# Nanobody mutations against an OmpH family protein

The target is an OmpH family outer membrane protein from an unclassified Oleiphilus.

Target sequence: MKVLQYLALVFVLALTSVSANAEVKIGLIDMRAALFSSKAAQAYSDKMVADYKQQDLEVRAVSEAAQKLEMRLQNDAAIMSDSERAKLAADLEEKVQEFRYLKTKLDKALAEKRQEFLEQSRPNLDTVIQKLVEKESLDLILPREAALYAAPGMDYTSQIIEMLDALK

Starting nanobody, numbered sequentially along the chain: QVKLEESGGGLVQAGGSLRLSCAASGSTSSIGGMGWFRQAPGKEREFVADINISYDLIYYADSVKGRFTIYRDNYKNTVYLQMNSLKPEDTAVYYCNALGSSSHRQYWGQGTQVTVSS

Predicted starting complex, target first:
Amino acid sequence: MKVLQYLALVFVLALTSVSANAEVKIGLIDMRAALFSSKAAQAYSDKMVADYKQQDLEVRAVSEAAQKLEMRLQNDAAIMSDSERAKLAADLEEKVQEFRYLKTKLDKALAEKRQEFLEQSRPNLDTVIQKLVEKESLDLILPREAALYAAPGMDYTSQIIEMLDALK
Amino acid sequence: QVKLEESGGGLVQAGGSLRLSCAASGSTSSIGGMGWFRQAPGKEREFVADINISYDLIYYADSVKGRFTIYRDNYKNTVYLQMNSLKPEDTAVYYCNALGSSSHRQYWGQGTQVTVSS
């Protein structure tokens, strides 16, 4: 190959690299959706259902009982004596307060466990984010909710889910 | 007040797929969970799937796990049930349910019929 042909080849290769460096590459990720669509999140959900099933059933039962009393008061008040209506209203208030107590207690426990899961998940999230940045040559990652619009291919949420699920 | 409107039911052959939708309207900021129940003729209403919105919990009845997927859209007020690998025993009226986040109130849709032929 003549020296002139070699220089032409090198020049062509240099030209093909110039246009690729003109813009910042930005990725969008919905981190909540990515984590909570993962296999780890399904395991977390299964454990929470198993650990709190009885408390959840109790809250649902009291909720249903309160709703039935409320409907009866609405539907049948006109055919009740004053003392029957007063007793029904007192029973309803008691069930509503029982619901609030049990619901608040359950919600506090679930919020604590959700926070623990998020903290335990952070190393894996950091790992897959780093791998995505390297693989896709991203300069910046933003939360998906920061964008009103993004072109197809800017959202890497599904790819993060796959990478999370590939970790052991 | 919360109103739930189901759609997407129909007739499908065994092995087929359907996607149910449930759109919530009204005081939707008070919703803490949304899900699906079903009732076959002559049977009790049974749980199918639920999203606990407040704590990011998703769980399924054993009979549908691996075949059905529950998810929300990006705007939070619509829940979908993707039903794959449908069986004749999945035939039922499917009801959307919403639970109050701090209220004892539950809300139910009117139901949408799903029929799976063999």

All structures and binding effects here are computed by a model, not measured in a laboratory.

## Y55K+L57D

Following Y55K+L57D, the complex shows greatly impaired predicted binding relative to the starting design, our first template. In the template's CDR2, Y55 lies against target D107, L110, A111 and R114, while L57 rests on target Y44, M48 and L110. The mutant cannot be placed reliably. Charges probably suit these partly nonpolar surfaces poorly.

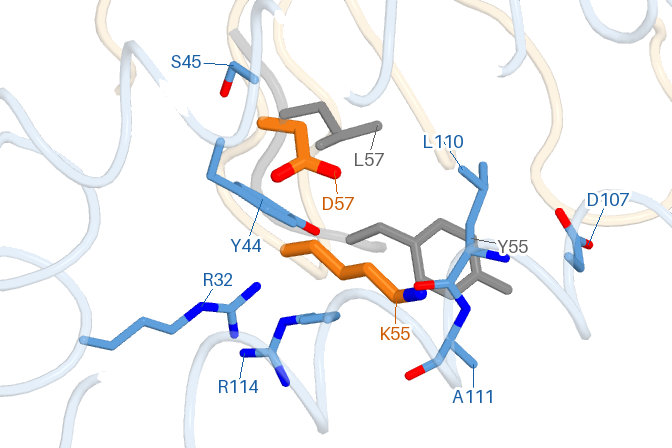
Y55K+L57D laid onto the template's pose near target Y44, D107, L110 and R114, with old side chains gray, new ones orange and target residues blue. These views use one predicted model apiece and draw its polar contacts as dashes; only those that persist from model to model count as bonds in the text.

## Y55F

After Y55F, predicted affinity is about the same, and the template stays. Phenylalanine still covers target D107, L110 and A111, but loses the R114 contact and the hydrogen bonds to Y44 and D107. The ring seems to matter more than its hydroxyl.

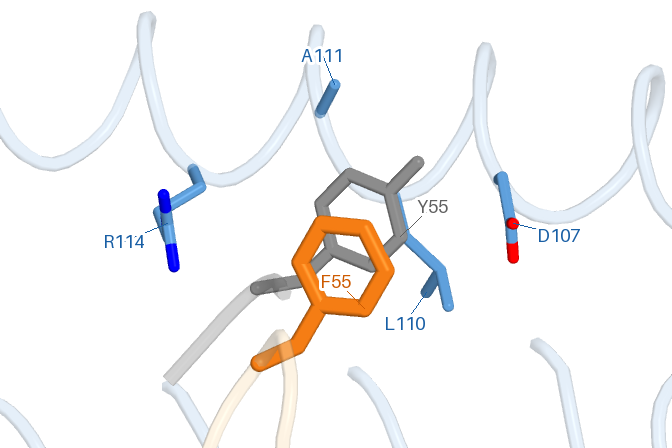
Y55F beside target D107, L110, A111 and R114.

## I53V+Y55E

Looking at I53V+Y55E, the predicted verdict is strongly unfavorable, with no dependable binding mode. The template's I53, in CDR2, hydrogen-bonds to target R32 through its backbone, as valine could. Glutamate is the likelier culprit, since it replaces the ring with an acid near target D107.

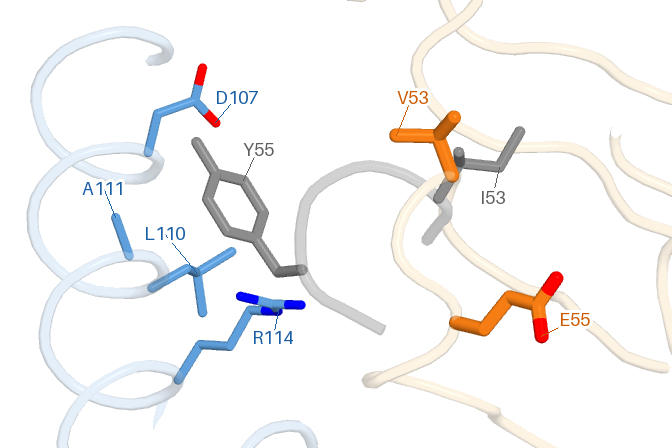
I53V+Y55E laid onto the template's pose near target D107, L110, A111 and R114.

## L57V+H104Y

Computed for L57V+H104Y: tighter binding, making this the new template. V57 keeps target Y44 and M48 but gives up L110. In CDR3, Y104 retains histidine's hydrogen bonds to target S63 and E70 and its contacts with A66, V96 and F99, and now also presses against S63, Q67 and E70. The larger ring plausibly fills this site better, although neither mutation is tested alone.

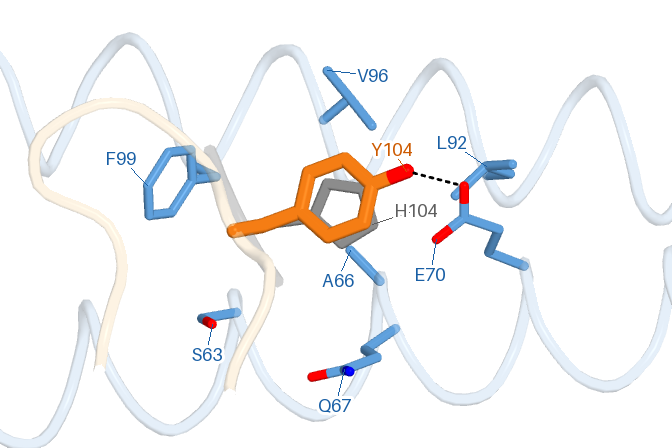
H104Y among target S63, A66, Q67, E70, V96 and F99.

## I53W+Y55R

Following I53W+Y55R, modelled binding is severely impaired, and the nanobody's position becomes uncertain. Tryptophan adds bulk near target R32, while arginine replaces the ring with a positive charge beside target R114. Either could disrupt CDR2.

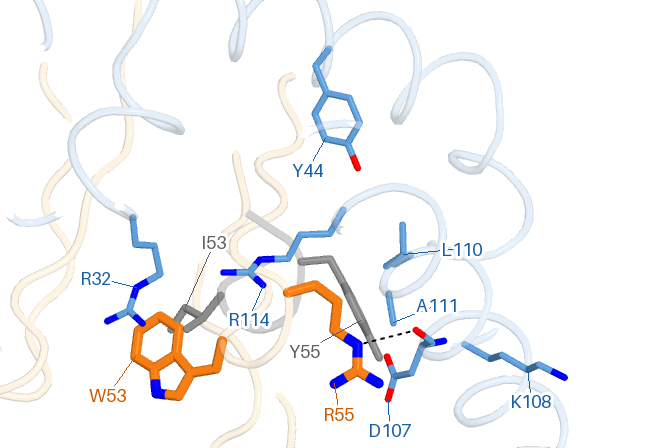
I53W+Y55R near target R32, Y44, D107, L110 and R114.

## Y55K+Y104F

After Y55K+Y104F, expected affinity is far lower, and no trustworthy complex emerges. Phenylalanine lacks the hydroxyl that could hydrogen-bond to target E70. However, every mutant so far with a charge at binder position 55 behaves this way, so Y104F itself may be harmless.

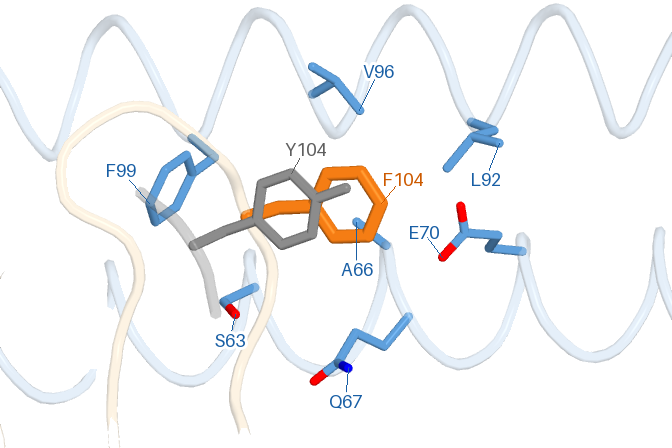
Y104F among target S63, A66, E70, V96 and F99.

## L99I+S101A

Looking at L99I+S101A, the computed verdict is favorable, and both CDR3 mutations enter the template. L99 grazes target R60 and S63, whereas I99 grazes only R60. S101 has marginal contact with target K103 and D107, whereas A101 makes a backbone hydrogen bond to K103. A small shift of the loop may explain the gain.

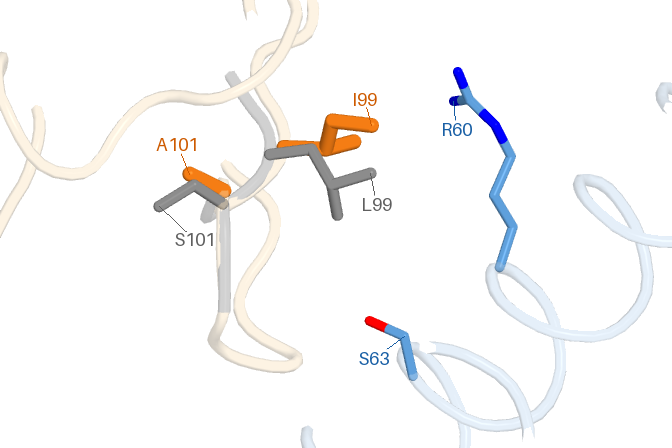
L99I+S101A with target R60 and S63.

## S54G+I58V

Computed for S54G+I58V: much weaker binding. In CDR2, V58 preserves the backbone hydrogen bond to target S45, while G54 loses serine's light contact with target R32. Backbone bonds from binder I53 to target R32 and binder A101 to target K103 also vanish. Glycine may loosen the loop, but the pair cannot be separated.

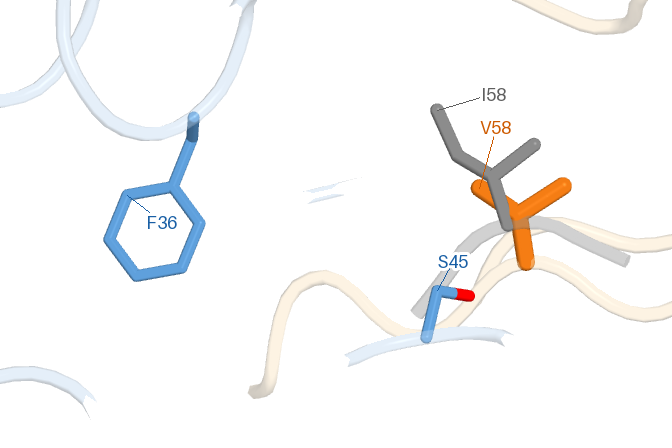
I58V near target F36 and S45.

## I99R

Following I99R, predicted binding improves, and this mutant becomes the template. Isoleucine only brushes target R60, but arginine lies against it, despite their shared positive charge. Arginines can stack their flat ends, especially near an acid such as binder D50, which pairs with R60. That is only a possibility, as the contacts do not clearly explain the gain.

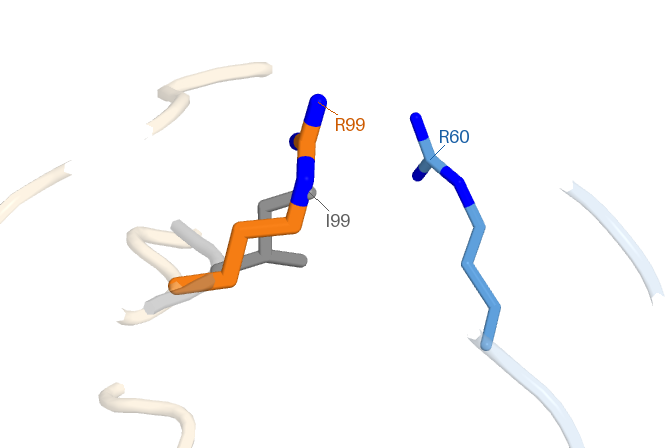
I99R beside target R60.

## S54W+R105Y

After S54W+R105Y, modelled affinity is much lower. In CDR3, Y105 touches and hydrogen-bonds to target E70, but arginine's salt bridge to it is gone. W54, like serine, only skims target R32 and R114, and binder V57 loses target Y44. Both the lost charge pair and the added bulk may contribute.

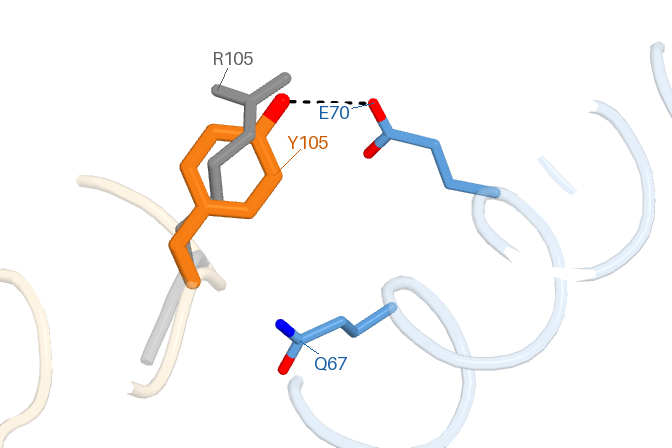
R105Y near target Q67 and E70.

## S54W

Looking at S54W alone, the predicted verdict is unfavorable. Contact with target R32 and R114 remains slight, so the contacts offer no clear cause. The drop is smaller than for S54W+R105Y, suggesting that R105Y carries its own cost.

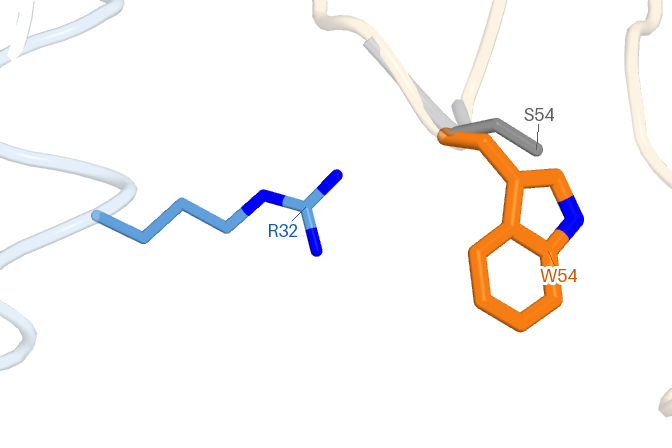
S54W near target R32.

## S54W+I58M

Computed for S54W+I58M: far weaker binding. M58 keeps the backbone bond to target S45, and W54 now brushes only target R114. The loss exceeds that of S54W alone, so methionine seems to add harm, perhaps by supporting the loop less well than branched isoleucine.

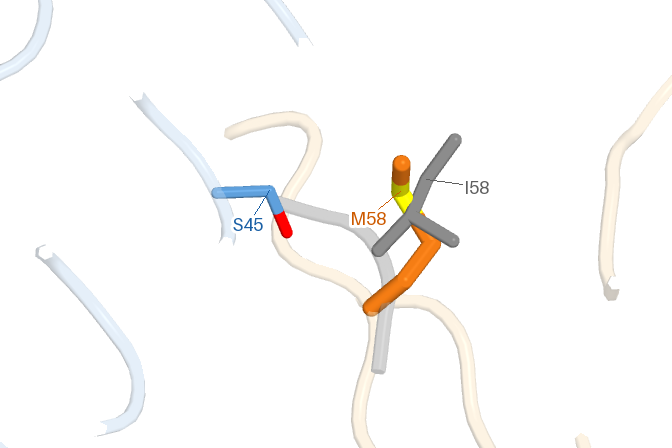
I58M beside target S45.

## Q106H

Following Q106H, predicted binding is essentially unchanged, and the template keeps Q106 in CDR3. Histidine preserves the backbone bond to target Q67, adds another hydrogen bond to it, and rests against target E64 and Q67. Extra contacts need not bring a gain.

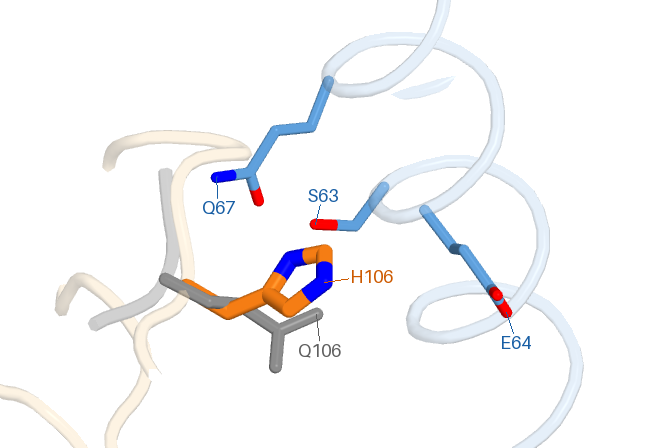
Q106H near target S63, E64 and Q67.

## G33D

After G33D, expected affinity is lower. This CDR1 glycine has no consistent target contact, and aspartate only just reaches target R60. Binder R99 gains a salt bridge to target D56, but binder A101 loses its bond to target K103. The new side chain may displace CDR3.

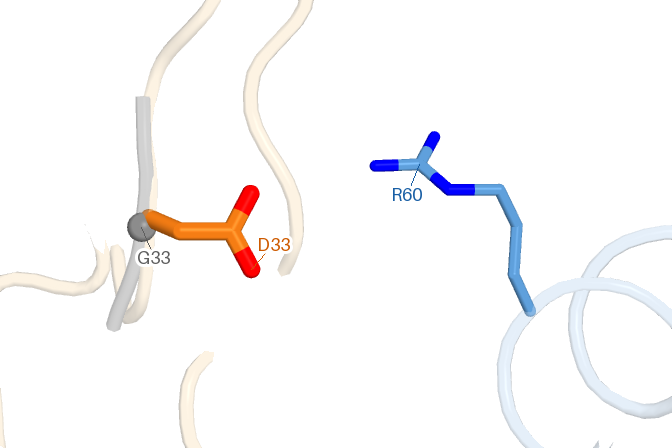
G33D near target R60.

## N52K+D56N

Looking at N52K+D56N, the computed verdict is strongly unfavorable. In CDR2, N52 only grazes target L110, while K52 forms a salt bridge with target D56. Binder N56 still touches target F36, but trades salt bridges with target R32 and R114 for a hydrogen bond to R114. Binder D50, I53 and Y55 also lose their links to target R60, R32 and R114, respectively. The new charge pair apparently cannot repay these losses.

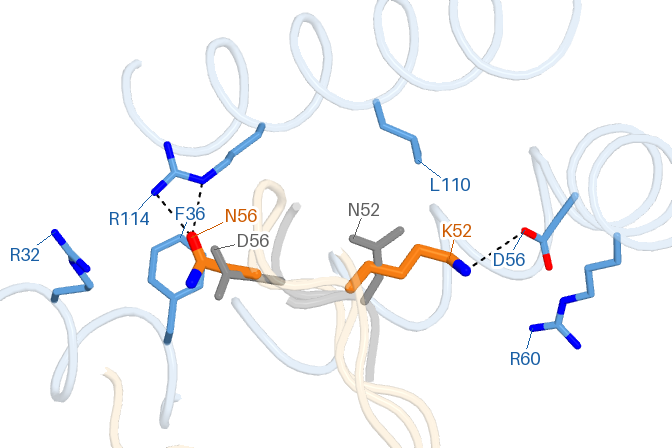
N52K+D56N among target R32, F36, D56, R60 and R114.

## Y55R+D56S

Computed for Y55R+D56S: much weaker binding, with no reliable placement. The mutant removes both the ring against target L110 and the acid bridging target R32 and R114. A positive charge facing those unpaired arginines is probably repelled.

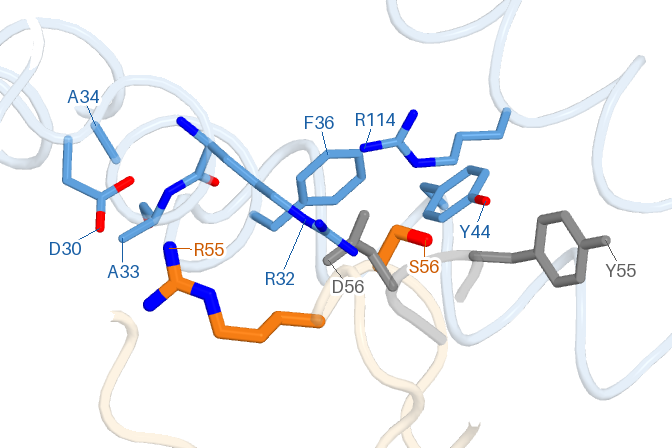
Y55R+D56S laid onto the template's pose near target R32, F36, Y44 and R114.

## The final design

The best design is the template made by I99R, which differs from the start by L57V+L99R+S101A+H104Y. Its modelled interface is confident, and its predicted binding is far better than the start's.

Final sequence: QVKLEESGGGLVQAGGSLRLSCAASGSTSSIGGMGWFRQAPGKEREFVADINISYDVIYYADSVKGRFTIYRDNYKNTVYLQMNSLKPEDTAVYYCNARGASSYRQYWGQGTQVTVSS

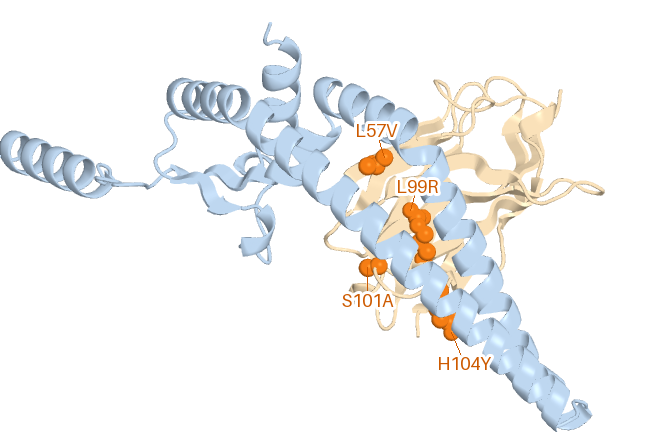
The final complex, with the target pale blue, the binder pale orange and side chains that differ from the start as orange spheres.

## What this target wants

The predictions favor a binder that grips the target's helices with CDR2 and CDR3. In CDR2, they favor an aromatic ring at 55 against target D107, L110 and A111, an acid at 56 between target R32 and R114, and a nonpolar residue at 57 against target Y44 and M48. Binder D50 and K65 form salt bridges with target R60 and D46, though neither is varied.

In CDR3, they favor arginine at 99 beside target R60 and arginine at 105 paired with target E70. Tyrosine at 104, against target A66, V96 and F99, and alanine at 101, near target K103, each belong to a pair with better predicted binding. Position 106 accepts glutamine or histidine.

The predictions disfavor tryptophan at 54 and aspartate at 33. They also argue against charging 55, neutralizing 56 or replacing I58, although that evidence comes entirely from double mutants.